The target is a DNA-binding protein, or possibly one domain of it: MSENAQFDFKKAWLALTPDERERFAVEAGTTAHYIQTHLTGKRKMPGKRVMDGLYKASRARKWVRTKPELVTFFYS

The starting binder is a nanobody (VHH), numbered sequentially along its chain: QVQLVESGGGMVQPGGSLRLSCAASGFTFSDYLMSWVRRAPGKGPEWVSVINRDGSITSYADSVEGRFTISRDNAKNTLYLQMNSLKPEDTALYYCARVTSTRFHIYLYWGQGTQVTVSS

A model of the two together, with the target as the first chain:
Amino acid sequence: MSENAQFDFKKAWLALTPDERERFAVEAGTTAHYIQTHLTGKRKMPGKRVMDGLYKASRARKWVRTKPELVTFFYS
Amino acid sequence: QVQLVESGGGMVQPGGSLRLSCAASGFTFSDYLMSWVRRAPGKGPEWVSVINRDGSITSYADSVEGRFTISRDNAKNTLYLQMNSLKPEDTALYYCARVTSTRFHIYLYWGQGTQVTVSS
């Protein structure tokens, strides 16, 4: 039986305004275009630097409580 | 039928160690990311650790990094969590979880859990 500890990066990202997306991307060390195009649909796996930056930005916004939540979204 | 059976929990004093095991059956274990998730009394689930299919990538919650080690043995269909330097705040029901992901959602299939209690 499945029980969810769901984190939906795409939903969280799309809820941001364009300015908030730019700030998120800067904090994550990448671009809003890269995130929108390649990461929300899991077309690419973030490298370690980008993953650490995504965690920093996501944690600051309380999207995730721990790094494994974010890593699991991208690496699954 | 998919089954995950956790074991190795128990009572330990602060500073102690425990090794949790999770026996997997009913699916191709090596095809899935695996995770340990814990629930402290009255709290929601906390993702403690995750490991990829071949064990080459691991990740830990900040609260356990440096103290806990996740590993897997794909030949034995077994997931492990070595827990060192245990603290009272590590007291929780620990679940072995198989990770299944859609494009936008992550689903966990959980076992029944094994209780870890850290108290003096």

All structures and outcomes described here are computed predictions, untested by experiment.

The first candidate carries V50I in CDR2, and its predicted affinity decreases, with the starting design as the reference. Isoleucine keeps valine's branched, nonpolar character and adds one carbon. Neither version can be placed reliably on the target, so no contact accounts for the decline.

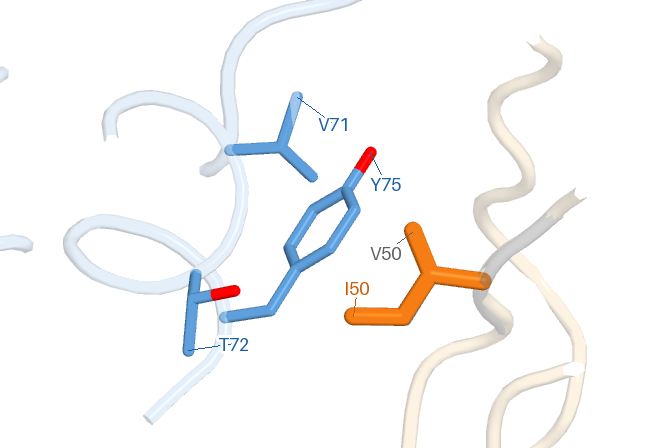
V50I near target V71, T72 and Y75, with the old binder laid onto the new pose; in close-ups the old side chain is gray, the new one orange and target residues blue. In every panel, a dashed line is a polar contact in that particular model; only those that persist from model to model count as bonds in the text.

With F104D in CDR3, modelled affinity probably sinks below the reference. A large aromatic ring gives way to a short, negatively charged side chain that is costly to remove from water. The binding geometry remains uncertain, leaving it unclear whether that cost applies.

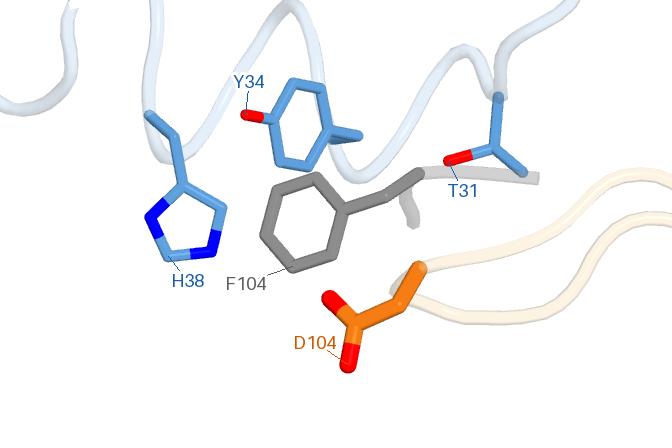
F104D with target T31, Y34 and H38, the old binder superimposed on the new pose.

Per the model, R103L, also in CDR3, probably lowers affinity for the target. Leucine has neither arginine's positive charge nor its side-chain hydrogen-bond donors, but without a dependable structure no lost partner can be named.

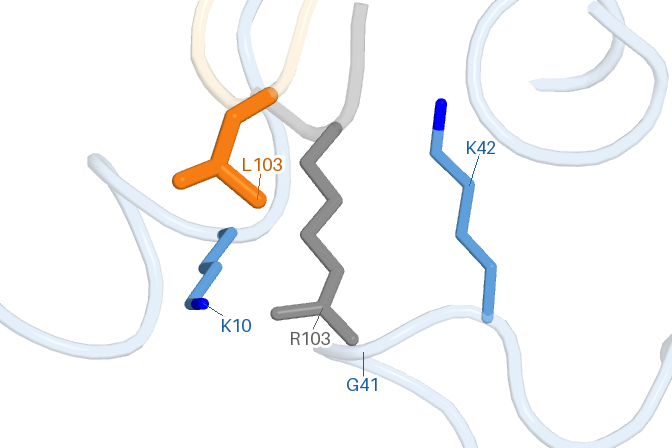
R103L alongside target K10, G41 and K42.

The model suggests that F104Y has little effect on recognition of the target. The phenylalanine has no assignable contacts, whereas the tyrosine, with its added hydroxyl, rests against target K10 and hydrogen-bonds to it. These plausible contacts bring no clear advantage, and the starting design remains the reference.

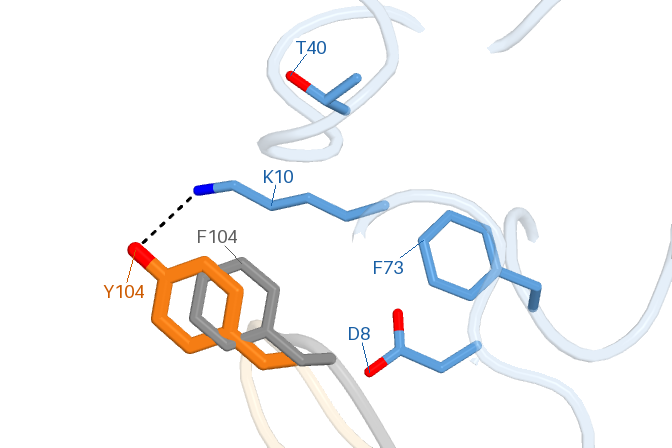
F104Y among target D8, K10, T40 and F73.

The next candidate has V99H in CDR3; predicted affinity is decreased relative to the reference. A small hydrophobic side chain becomes a larger, polar ring, and the complex is too poorly defined to show why this matters.

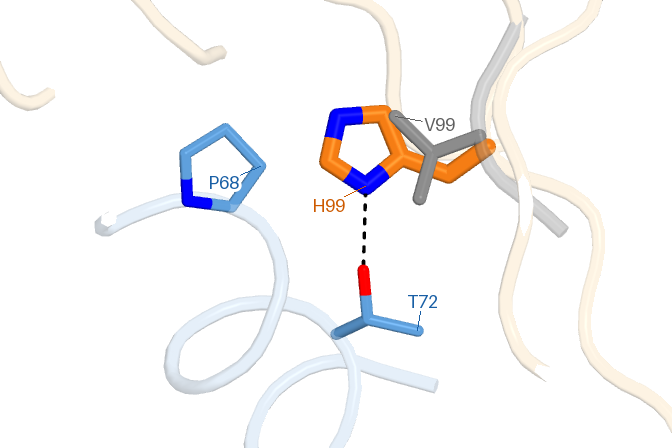
V99H with target P68 and T72, the old binder overlaid on the new pose.

Following Y109N, at the end of CDR3, computed affinity decreases. Asparagine is polar and offers much less packing surface than tyrosine. That loss may be the cause, although neither binder settles into a trustworthy orientation.

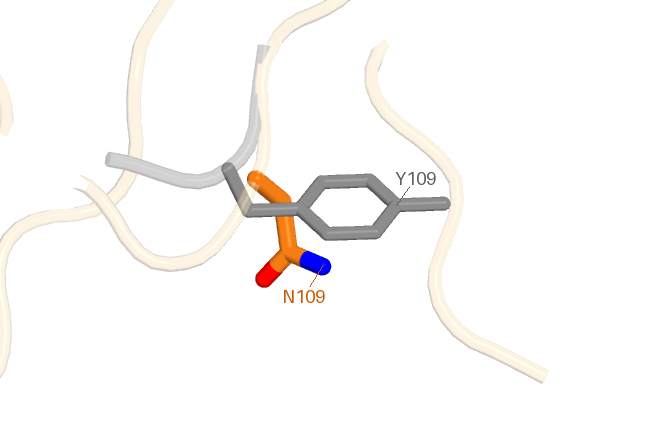
Y109N with the old binder laid onto the new pose and no target residue near enough to draw.

The V99S candidate's expected affinity probably falls below the reference, again without interpretable contacts. Since both a small and a large polar replacement fare poorly, binder position 99 may prefer a nonpolar side chain, perhaps to support the loop.

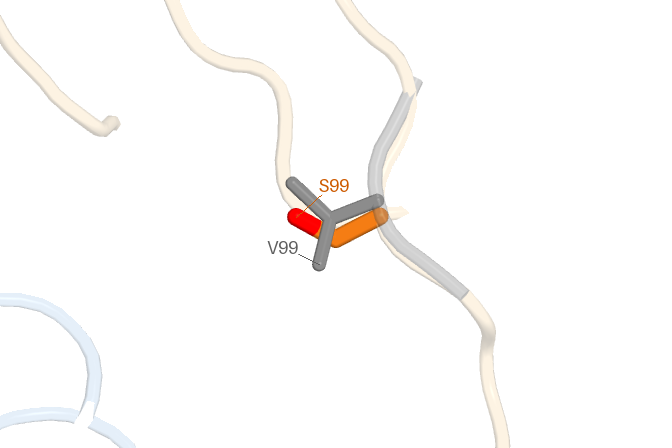
V99S with the old binder superimposed on the new pose and no target residue within drawing range.

According to the model, V50N probably lowers affinity. Its placement on the target is also unresolved. Taken with V50I, the result suggests that binder position 50 is sensitive to both size and polarity. None of the edits so far is carried forward.

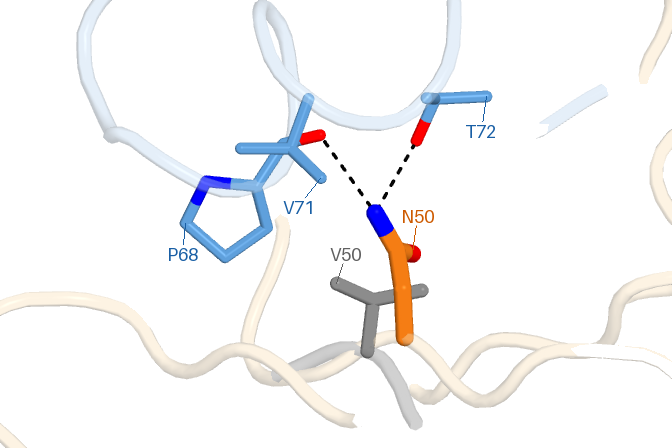
V50N beside target P68, V71 and T72.

The model suggests that L33W, in CDR1, greatly enhances recognition of the target. With leucine the binder has no well-defined position; with tryptophan it does, and the new ring lies against target Y75 and S76 at the end of the chain. The broad, rigid indole plausibly covers a surface that leucine cannot span, anchoring the binder. This candidate becomes the reference.

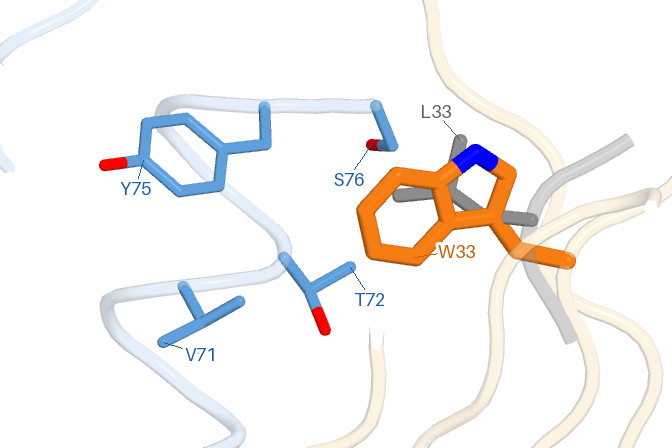
L33W with target V71, T72, Y75 and S76.

The following candidate adds S101R in CDR3; predicted affinity is increased relative to the reference. Serine hydrogen-bonds to target S76, while arginine bonds to the backbone of target F73 and lies along target K42, despite their shared positive charge. Elsewhere, binder Y107 gains contact with target E3, and binder R103 loses both a hydrogen bond to the target G41 backbone and a like-charge approach to target R43. Arginine's reach toward backbone oxygens near the end of a helix may outweigh the repulsion, though the other shifts could contribute. The reference now carries L33W and S101R.

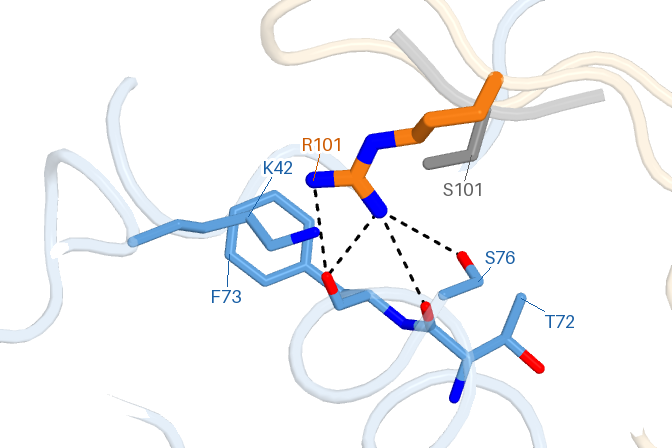
S101R with target K42, T72, F73 and S76.

After I57L in CDR2, modelled affinity is essentially maintained. Both isomers lean on target Y75, so this contact appears indifferent to where the side chain branches. Binder Y107 parts from target E3 without evident cost, and the edit is not kept.

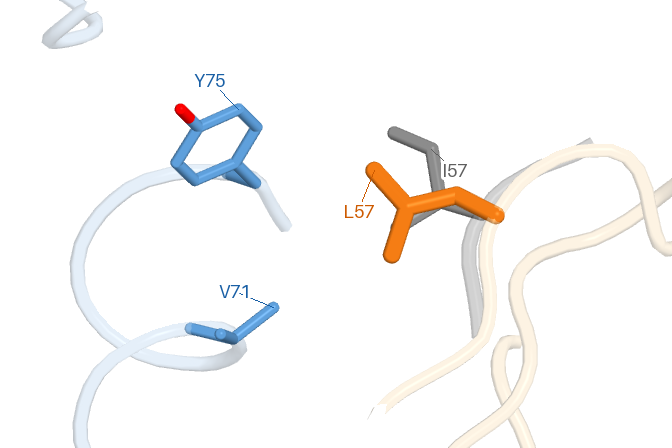
I57L next to target V71 and Y75.

The R101V candidate's predicted affinity probably drops below the reference. Valine touches target S76 but gives up arginine's contact with target K42 and its bond to the F73 backbone. Binder W33 gains contact with target T72, and binder R103 gains hydrogen bonds to target G41 and K42. Meanwhile, target Q6 loses its packing with binder W47 and its backbone pairing with binder I106. A long hydrogen-bond donor seems to suit position 101 better than either serine or valine, and arginine stays.

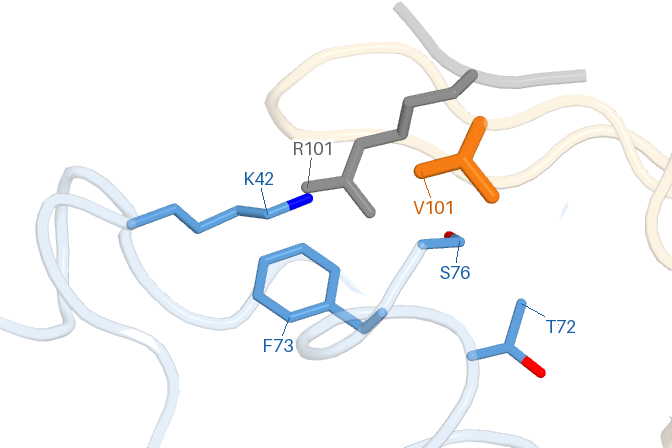
R101V with target K42, T72, F73 and S76.

Per the model, L108R in CDR3 probably lowers affinity by a wide margin. Leucine sits against target Q6, whereas the arginine variant can no longer be positioned with confidence. A long, charged side chain presumably fits badly where a compact nonpolar one packs, and the reference is unchanged.

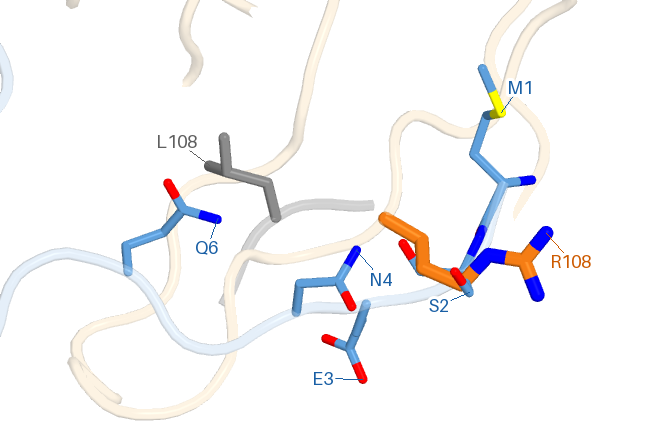
L108R with target M1, S2, E3, N4 and Q6, the variant laid onto the earlier design's pose.

The model suggests that I106H, in the same loop, severely hinders recognition. Isoleucine nestles among target Q6, T72 and F73, and its backbone hydrogen-bonds to that of Q6. Histidine still meets T72 and F73 and forms hydrogen bonds to target S76 and the T72 backbone, but both links to Q6 disappear. Binder R101 gains packing with target S76, while binder Y107 leaves target E3. The new polar contacts apparently cannot replace a hydrophobic residue that bridges the two ends of the target chain, so isoleucine is retained.

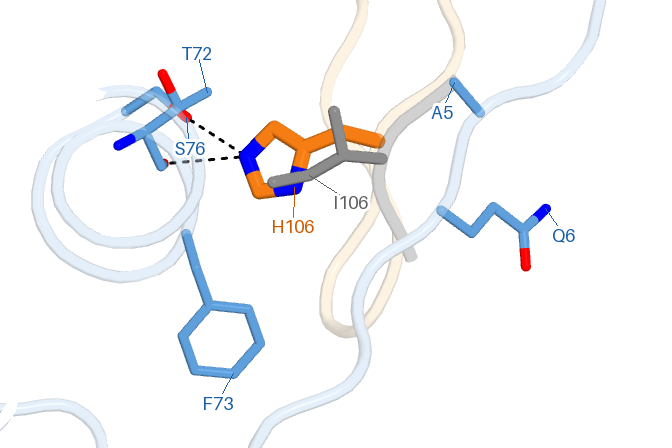
I106H among target A5, Q6, T72, F73 and S76.

Another candidate carries F104G; computed affinity is increased relative to the reference. Phenylalanine only grazes target D8, and glycine only brushes target F73. Binder R101 gains a hydrogen bond to the backbone of target S76, while binder I57 loses contact with target Y75. Glycine's flexibility may let CDR3 settle more favorably. Neither tyrosine nor aspartate offers that freedom, which fits their failure to help, although they were tried in the starting design. This candidate becomes the reference.

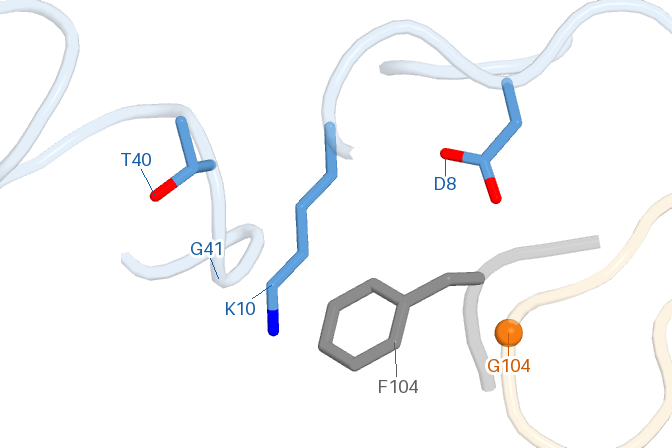
F104G with target D8, K10, T40 and G41.

Following S59E in CDR2, predicted affinity decreases. Serine fits against target P68 and V71. Glutamate keeps those neighbors and extends to target K67, and binder I57 regains target Y75. The added contacts do not explain the decline; one possibility is that the carboxylate is partly shielded from water without forming a compensating salt bridge. The edit is dropped.

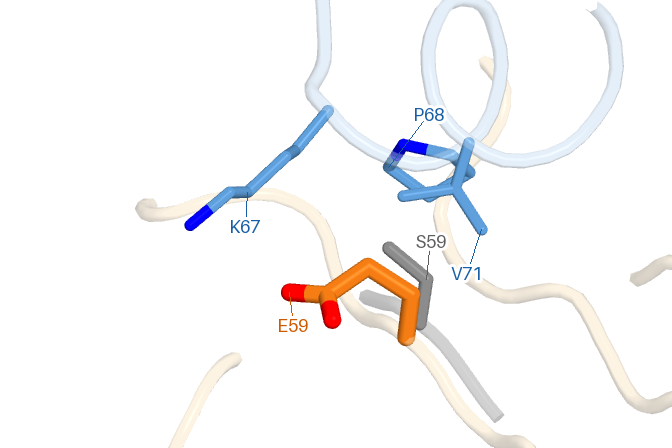
S59E beside target K67, P68 and V71.

The best design of the series combines L33W, S101R and F104G. It has a confidently modelled interface and far higher predicted affinity than the start.

Its sequence is: QVQLVESGGGMVQPGGSLRLSCAASGFTFSDYWMSWVRRAPGKGPEWVSVINRDGSITSYADSVEGRFTISRDNAKNTLYLQMNSLKPEDTALYYCARVTRTRGHIYLYWGQGTQVTVSS

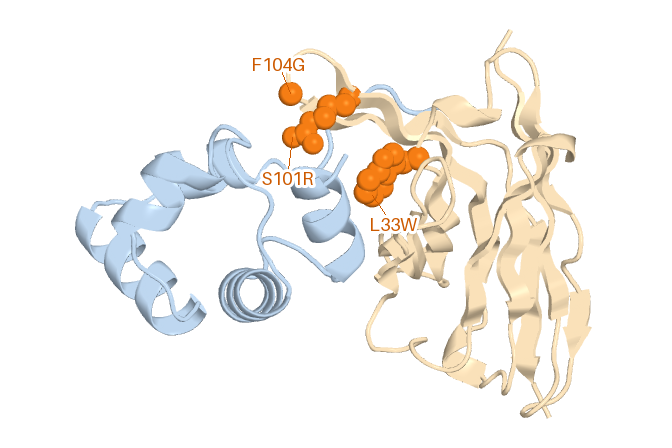
The whole final complex, with the target pale blue, the binder pale orange and the side chains that differ from the start as orange spheres.

The predictions favor a binder that holds both ends of the target chain. At the C-terminal end, they favor a broad aromatic at binder position 33, against target Y75 and S76. They also favor a long donor at binder position 101, where arginine in the final design bonds to the backbones of target T72, F73 and S76. At the N-terminal end, they favor the aliphatic binder residues I106 and L108 against target Q6, with I106 also pairing with its backbone and bridging to target T72 and F73. Glycine is preferred at binder position 104, where little direct contact is made.

Supporting contacts, not probed by edits, include binder W47 against target Q6, P68, E69 and T72, binder H105 bonded to target D8, and binder Y107 along target E3 to A5. The predictions also favor keeping binder V50 and S59 small beside target P68, Y109 aromatic beside target M1, and V99 nonpolar. They disfavor histidine at binder position 106 and arginine at 108 most strongly, and also leucine at 103 and acidic side chains at 59 or 104. Above all, they discourage trading the hold on target Q6 for extra hydrogen bonds elsewhere.